# Designing a nanobody against Pcc1

The site on this target, the transcription factor Pcc1 from Nitrososphaeria, poses a mixed chemical problem. A helix, a loop and a strand place hydrophobic side chains beside acidic ones and open backbone groups. A binder must cover the greasy surface while replacing the hydrogen bonds that polar groups would otherwise make with water.

Target sequence: MQKDPDICIDTKIVIECKDEKDVQTIFKTLNPDNKEFPKGLEMEVQTNRTQFLLKVAFRDNNGEKNNINTLINTIEEIMEHIAIIKEVTKID

Starting nanobody: QVQLVESGGGLVQAGGSLRLSCAVSGRTSLLLGAGWFRQAPGKEREFVATIMWVGDRTLYADSVKGRFTISRDTAKNMVFLQMNSLKIEDTALYYCAVSNTYTQRGSGWTPPMDYWGQGTQVTVSS

This is the structural model for those sequences.
């Protein structure tokens, strides 16, 4: 009757922008055009004034273990896109 | 603050068509998408259609697929619902809604919406 616990990981990224245009630029660039988000992951985006809030949640699926590397790869891709956005939109 | 004004409702015979419009004004720069919802007397409000600003990705309730089309005019901040082949069961108060929040699990954009209009009545007669 012993089972490994389900693993749940929440990642929260807050990006403070110069203005609301930058917030929309980040959403447009980070919002995937693909048809389906990776299995075991959920994404939530909120915009509020100059903030872009991104949450990525990893969840095991009712006793079926999802691959944690999927979360890691997704976060790496997001951070890479953020780095590109920072270079393109940077204002000193 | 966002303001929504729906129009285009009315009385129509079954099999007919109507086009609903939603004018969106105010602080619109942070909106991520829009939707149409409806509520028949004595029933819960139900999802009809949504459209996401980026990619113009749409989602429809099964009961309206192939008959209703959501669209928008970005330049005018307008959202539309084209309703064809109307049925008596489509009779309801139709609401426009917009959101600052996007949640994705799998393929879709899911409620809830942050801002709501007052609704426009659609009545379908036999």
């Amino acid at each position: 009757m012993q089972k490994d616990p389900d693993i749940c990981i929440d990642t929260k990224i807050v990006i403070e922008c110069k203005d609301e245009k930058d917030v929309q630029t980040i959403f447009k660039t980070l919002n995937p055009d693909n048809k389906e988000f990776p299995k075991g992951l959920e994404m939530e985006v909120q915009t509020n004034r100059t903030q872009f809030l991104l949450k990525v949640a990893f969840r095991d699926n009712n006793g079926e273990k999802n691959n944690i590397n999927t979360l890691i790869n997704t976060i790496e891709e997001i951070m890479e896109h953020i780095a590109i956005i920072k270079e393109v939109t940077k204002i000193d | 603050q966002v303001q929504l004004v729906e129009s285009g409702g009315g009385l129509v015979q079954a099999g007919g068509s109507l086009r609903l419009s939603c004018a969106v004004s105010g602080r619109t720069s942070l909106l991520l998408g829009a939707g149409w919802f409806r509520q028949a007397p004595g029933k819960e409000r139900e999802f009809v259609a949504t459209i996401m600003w980026v990619g113009d990705r749409t989602l429809y309730a099964d009961s309206v697929k192939g008959r209703f089309t959501i669209s928008r005019d970005t330049a005018k901040n307008m959202v539309f619902l084209q309703m064809n082949s109307l049925k008596i069961e489509d009779t309801a108060l139709y609401y426009c809604a917009v959101s600052n929040t996007y949640t994705q699990r799998g393929s879709g954009w899911t409620p809830p919406m942050d801002y709501w209009g007052q609704g426009t009545q659609v009545t379908v007669s036999s």

Every structure and binding outcome here is computed, not measured. Residues are numbered sequentially along each chain, not by an antibody scheme.

At the start, the binder's first recognition loop, CDR1, reaches from target Glu20 and Gln24 on the helix to the strand around Thr47. CDR2 rests on target Phe27 and Lys28, while CDR3 pairs its backbone with target Met43, Val45 and Thr47. Each step edits the best design so far and is compared with it.

Step 1. Val54 to Asn with Tyr102 to Phe renders the binder more potent in predicted binding. In CDR2, Val54 lies against target Phe27 and Lys28, whereas Asn54 hydrogen-bonds to target Gln24. In CDR3, Phe102 keeps the tyrosine's contacts with target Phe27 and Met43 and its backbone bond to Val45, and also touches Asn31. The new polar bond or the ring's altered fit could explain the gain. Both edits are carried forward.

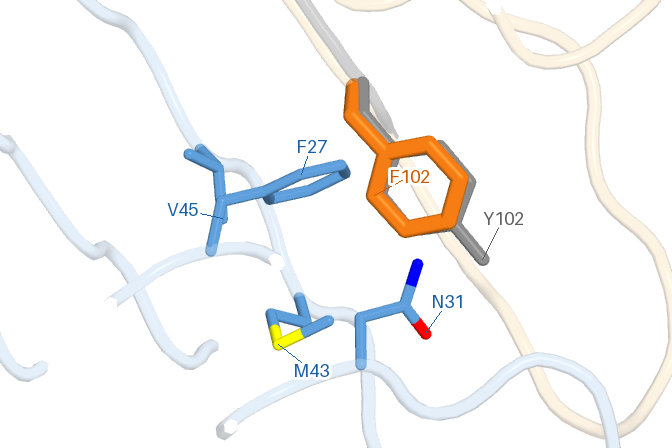
Tyr102 to Phe, with the old side chain in gray, the new one in orange, and target Phe27, Asn31, Met43 and Val45 in blue. Each close-up shows one of several predicted models, with close polar atoms joined by dashes; the text goes by what most predictions agree on, which may be fewer bonds.

Step 2. Binding is evaluated for Arg27 to Tyr with Leu31 to Arg, a pair predicted to hurt it greatly. Before these CDR1 edits, Arg27 forms a salt bridge with target Glu20, and the Leu31 backbone bonds to target Gln24. The variant cannot be placed reliably on the target, so losing the bridge or crowding the helix are only possible causes. Neither edit is kept.

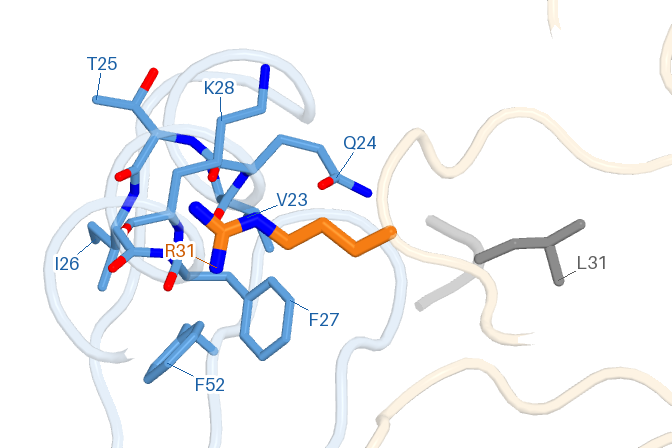
Leu31 to Arg, overlaid on the earlier design's pose, near target Val23 through Lys28 and Phe52.

Step 3. The variant with Met52 to Gln and Pro111 to Phe may well bind far more tightly, according to the prediction. Met52 in CDR2 leans on target Phe27, while Gln52 only grazes Phe27 and Asp33. Position 111 in CDR3 has no lasting target contact before or after. These local contacts do not explain the gain. Elsewhere, binder Arg57 acquires a salt bridge to target Asp33, suggesting that the loops settle differently. Both edits are carried forward.

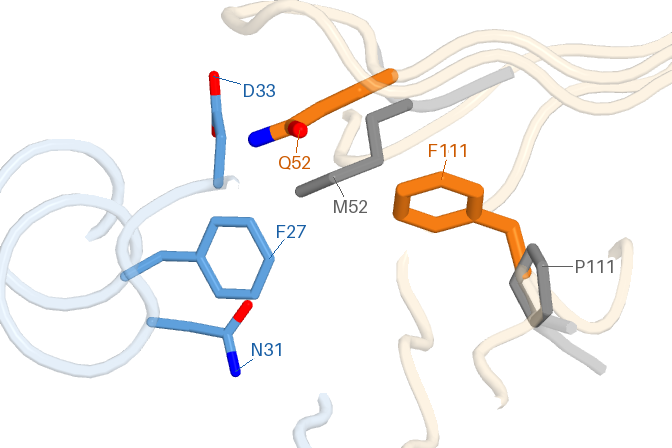
Met52 to Gln and Pro111 to Phe, with target Phe27, Asn31 and Asp33.

Step 4. With Arg27 to Asp and Gln104 to Leu, the modelled binder appears to bind far less tightly. Asp27 puts a negative charge beside target Glu20, replacing attraction with repulsion. In CDR3, Leu104 still touches target Phe37 and pairs with the Met43 backbone, but it cannot make glutamine's hydrogen bonds to target Asn31 and the Lys35 backbone. Either change could be costly, and both are dropped.

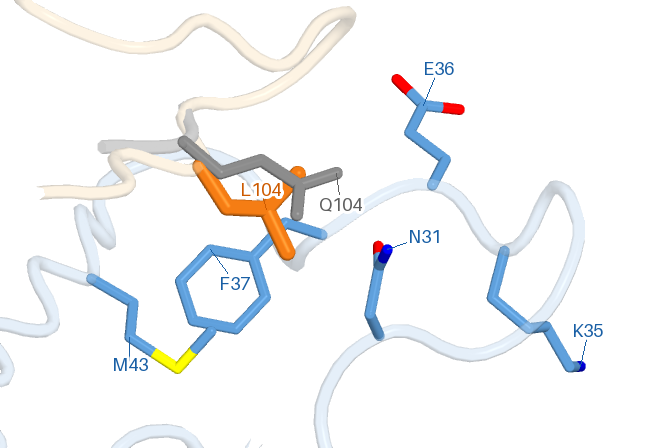
Gln104 to Leu among target Asn31, Lys35, Glu36, Phe37 and Met43.

Step 5. In the presence of Ser29 to Asn and Asn100 to Thr, predicted binding appears about the same. In CDR1, Asn29 gives up serine's hydrogen bond to target Glu20 but still touches it and reaches Lys21. In CDR3, Thr100 loses a side-chain bond to target Thr47 while preserving the backbone bonds, which may be the more important ones. The best design so far stands.

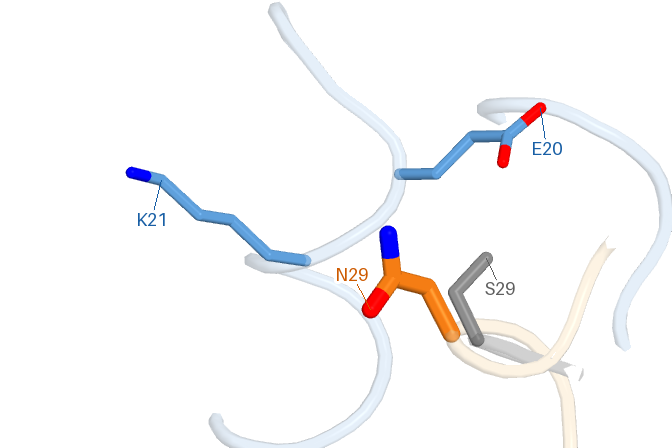
Ser29 to Asn beside target Glu20 and Lys21.

Step 6. Leu32 to Phe with Asn100 to Gly is predicted to weaken binding sharply. Leu32 in CDR1 sits against target Phe27 and Thr47, and the larger ring also reaches Val45 and Gln46. Gly100, however, only brushes that strand, and the hydrogen bonds to target Thr47 disappear. Glycine's flexibility may loosen the backbone pairing, or the ring may wedge it apart. Both edits are discarded.

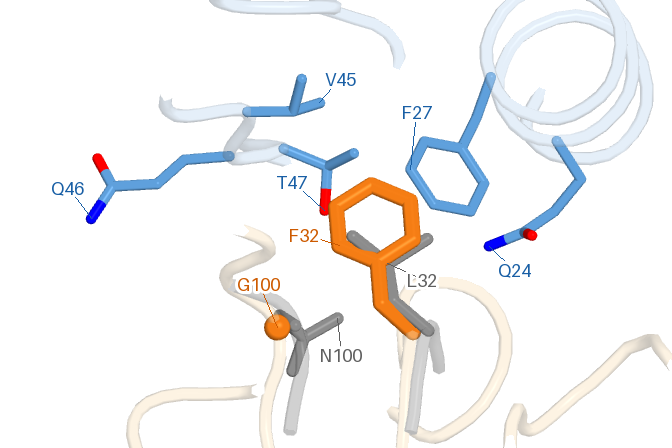
Leu32 to Phe and Asn100 to Gly, with target Gln24, Phe27 and Val45 through Thr47.

Step 7. Gly55 to Asp with Arg57 to Tyr makes the binder less potent in the prediction. Arg57 in CDR2 forms a salt bridge with target Asp33 and hydrogen-bonds to Asn31 and the backbone of Pro32 and Asp33. Tyrosine still bonds to target Asp33 but offers no countercharge. Gly55 skims the same acidic residue, while Asp55 finds no stable partner. A more negative CDR2 probably suits this target loop poorly, and the pair is dropped.

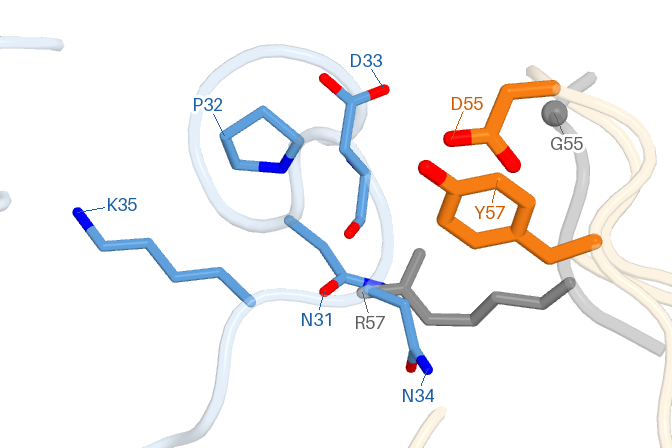
Arg57 to Tyr and Gly55 to Asp, with target Asn31 through Lys35.

Step 8. Binding is evaluated for Arg27 to Tyr with Phe102 to Leu, and the computed effect is a large loss. Tyr27 forfeits the bridge to target Glu20 and settles on nothing else. Leu102 keeps target Phe27 and the Val45 backbone bond, but no longer reaches Asn31 or Met43. A branched side chain may cover this patch less well than a flat ring, although CDR1 also loses contacts with the helix. Neither edit is kept.

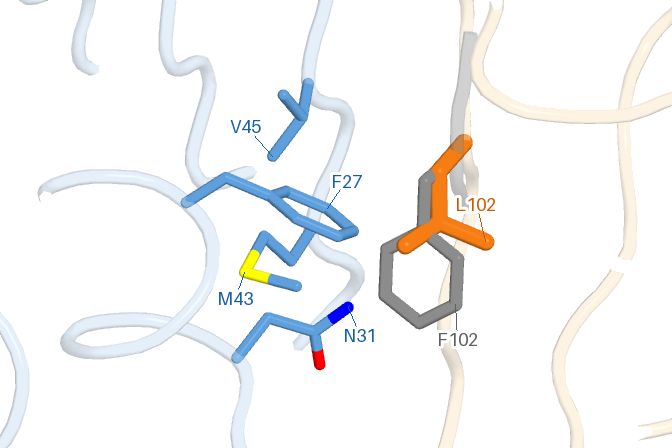
Phe102 to Leu, with target Phe27, Asn31, Met43 and Val45.

Step 9. The variant with Arg27 to Leu and Ser29 to Lys is expected to bind about as tightly as the best design so far. Leu27 scarcely reaches target Glu20, and Lys29 retains only its backbone bond to target Gln24. Both the salt bridge and the hydrogen bond to Glu20 therefore seem dispensable, perhaps because water competes for them. Loss of that bridge alone is thus unlikely to explain steps 2, 4 and 8. The edits are not adopted.

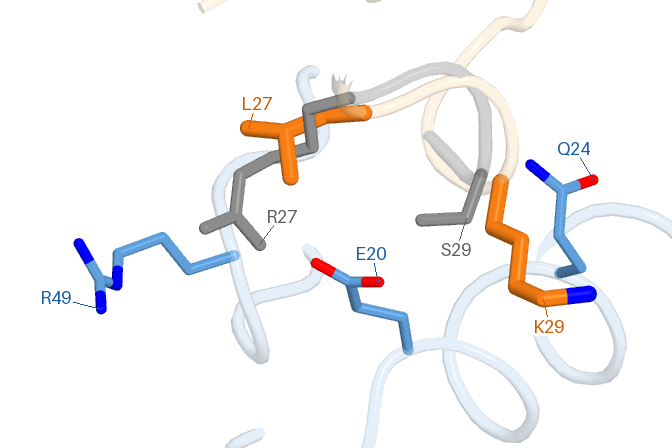
Ser29 to Lys and Arg27 to Leu, with target Glu20, Gln24 and Arg49.

Step 10. With Phe102 to His and Gly106 to Trp, the binder is predicted to bind far less tightly. Histidine brings a smaller, more polar ring to the position facing target Phe27 and Met43. Gly106 in CDR3 pairs its backbone with target Phe37, a close approach that tryptophan might obstruct. No dependable bound arrangement emerges to support either explanation, and both edits are dropped.

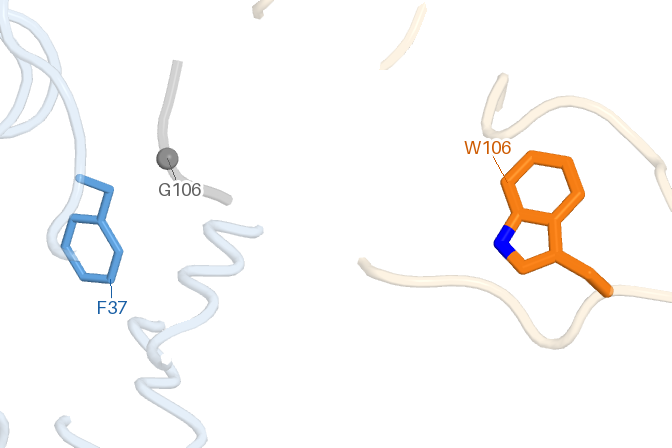
Gly106 to Trp, overlaid on the earlier design's pose, beside target Phe37.

Step 11. In the presence of Arg27 to Leu and Arg57 to Asp, modelled binding appears diminished. Neither new side chain holds on to the target, so the bridges to target Glu20 and Asp33 both go, and binder Ser29 trades its helix contacts for a bond to the backbone of target Arg49. Because Leu27 is tolerated in step 9, charge reversal near Asp33 is the likelier cause, though it is not isolated. The pair is set aside.

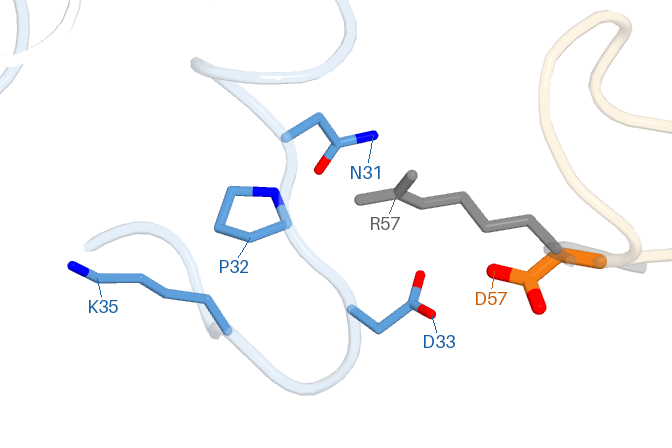
Arg57 to Asp, with target Asn31, Pro32, Asp33 and Lys35.

Step 12. Arg57 to His with Phe102 to Ile is predicted to weaken binding greatly. His57 hydrogen-bonds to target Asp33 but, being short and mostly uncharged, reproduces neither arginine's salt bridge nor its wider network. Ile102 lies against target Phe27 and Val45 and keeps the backbone pairing, yet loses Asn31 and Met43. The penalty may combine poorer charge matching with poorer coverage. Neither edit is kept.

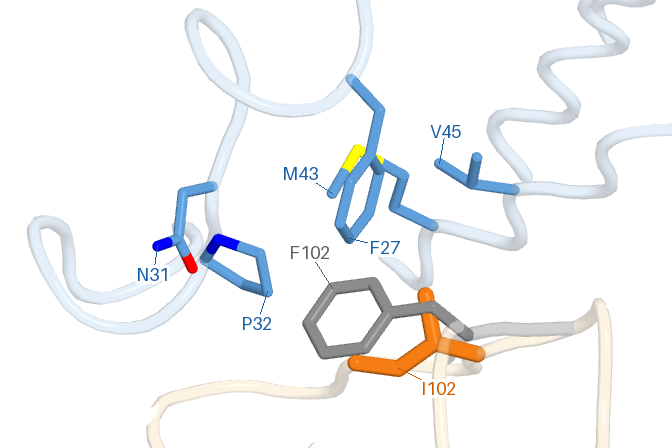
Phe102 to Ile, with target Phe27, Asn31, Pro32, Met43 and Val45.

Step 13. Leu32 to Phe with Asn100 to Leu renders the binder far less potent in computed binding. Both original residues meet target Thr47, but the variant has no trustworthy placement from which to read new contacts. Phe32 is shared with step 6, making crowding at the strand plausible. Both steps also replace binder Asn100, however, so the cause remains open. The edits are discarded.

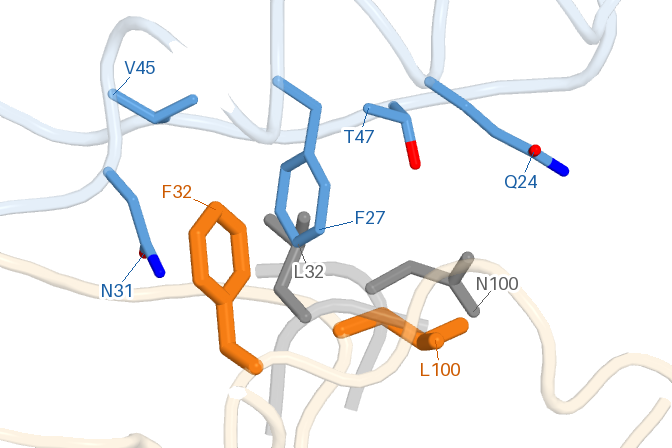
Leu32 to Phe and Asn100 to Leu, with target Gln24, Phe27, Asn31, Val45 and Thr47.

Step 14. Binding is evaluated for Leu30 to Ser with Gln52 to Thr, which neither clearly helps nor hurts in the prediction. Leu30 in CDR1 nestles among target Glu20, Val23 and Thr47 through Arg49. Serine keeps only the backbone bond to Thr47 and contact with Arg49, while Thr52 loses glutamine's glancing contacts. New packing of binder Leu32 against target Val45, and binder Phe111 against target Phe27, may compensate. The best design so far is unchanged.

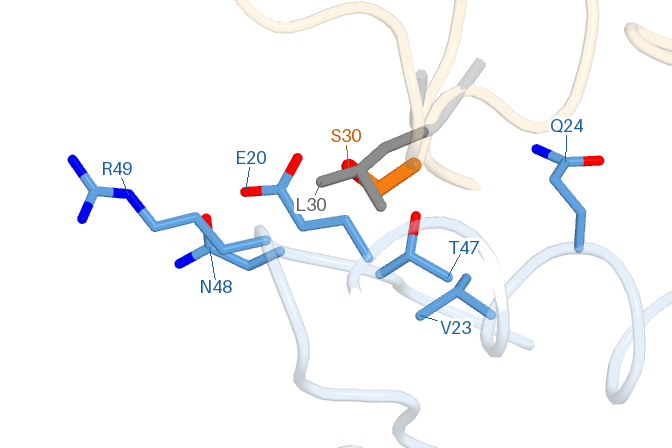
Leu30 to Ser among target Glu20, Val23, Gln24 and Thr47 through Arg49.

Step 15. The variant with Leu30 to Lys and Gln52 to Asn may well bind less tightly, as modelled. Lys30 stays against target Thr47 and Asn48 but leaves Glu20, Val23 and Arg49, and Asn52 has no persistent contact. Since serine is tolerated at position 30, lost packing seems an incomplete explanation. A positive charge near target Arg49 might contribute, as might changes in CDR2 hydrogen bonding. Both edits are dropped.

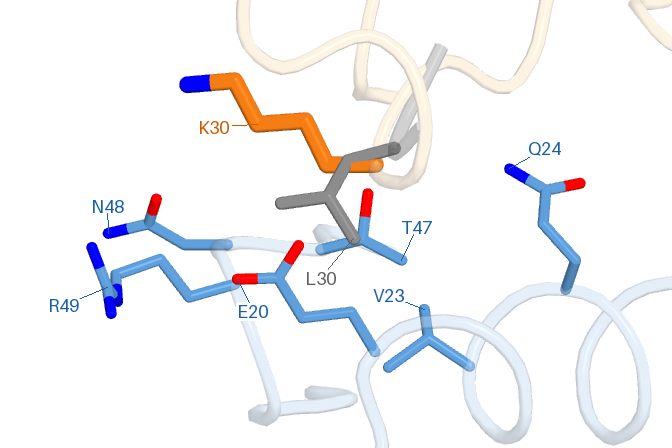
Leu30 to Lys among target Glu20, Val23, Gln24 and Thr47 through Arg49.

Step 16. With Phe102 to Gln and Gln104 to Val, the binder appears far weaker in the prediction. Gln102 touches target Phe27 and bonds to Asn31, but loses Met43. Val104 contacts target Phe37 and Met43 without the former hydrogen bonds to Asn31 and Lys35. Both positions keep their backbone pairing, which suggests that pairing is insufficient without suitable side chains. Neither edit is kept.

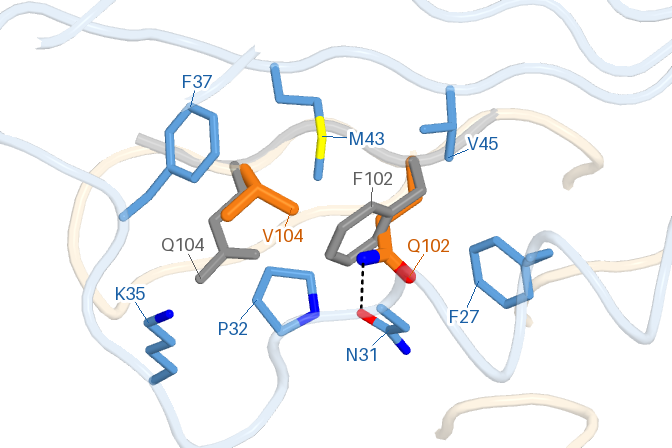
Gln104 to Val and Phe102 to Gln, with target Phe27, Asn31, Lys35, Phe37, Met43 and Val45.

Step 17. In the presence of Gln52 to Glu and Phe102 to Tyr, computed binding appears essentially unaffected. Tyr102 preserves the ring's contacts and adds a hydrogen bond to target Asn31. Glu52 also bonds to Asn31, but brings its charge near target Asp33, so gains and losses may cancel. Either ring seems acceptable, a caution against crediting step 1 to Phe102 alone. The edits are not adopted.

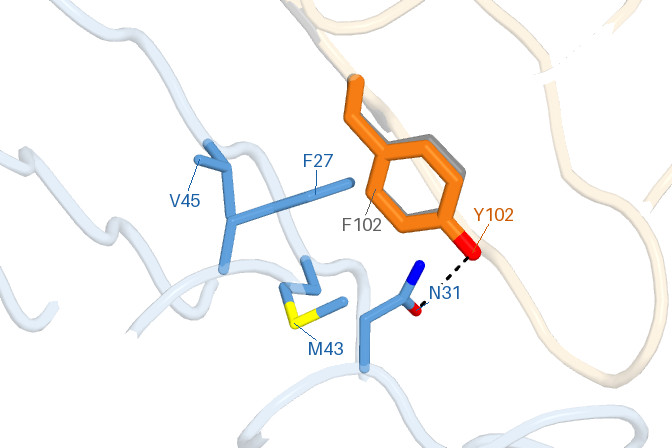
Phe102 to Tyr, with target Phe27, Asn31, Met43 and Val45.

The best design overall comes from step 3 and carries Met52 to Gln, Val54 to Asn, Tyr102 to Phe and Pro111 to Phe. It is predicted to bind far better than the starting nanobody, with moderate confidence in its modelled interface.

Final sequence: QVQLVESGGGLVQAGGSLRLSCAVSGRTSLLLGAGWFRQAPGKEREFVATIQWNGDRTLYADSVKGRFTISRDTAKNMVFLQMNSLKIEDTALYYCAVSNTFTQRGSGWTFPMDYWGQGTQVTVSS

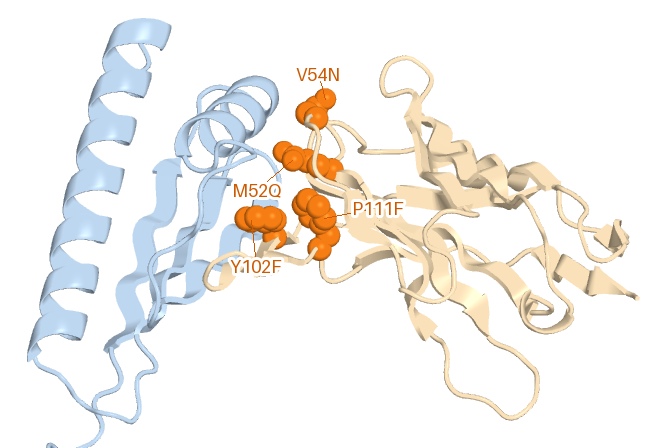
The final complex, with the target in pale blue, the binder in pale orange, and side chains that differ from the start as orange spheres.

The predictions favor a binder whose CDR3 backbone, at positions 100, 102, 104 and 106, pairs with target Thr47, Val45, Met43 and Phe37, respectively. On that frame they favor Asn or Thr at 100, Phe or Tyr at 102 to span target Phe27 and Met43, a hydrogen-bonding Gln at 104, and Gly at 106. In CDR2, they favor a long, positive Arg57 facing target Asp33. Binder Gln52, Asn54 and Phe111 accompany the gains, but since all edits come in pairs, individual contributions remain inferences. In CDR1, positions 27, 29 and 30 tolerate some change, while 32 is best left as Leu.

The same predictions argue against aliphatic or smaller polar side chains at binder position 102, hydrophobic ones at 104, Gly or Leu at 100, and added bulk at 32 or 106. Tyr or Asp at 27, Lys at 30 and Arg at 31 appear only in variants predicted to be weaker. So does Asp at 55 or 57, where the target's acidic loop seems to call for a positive partner.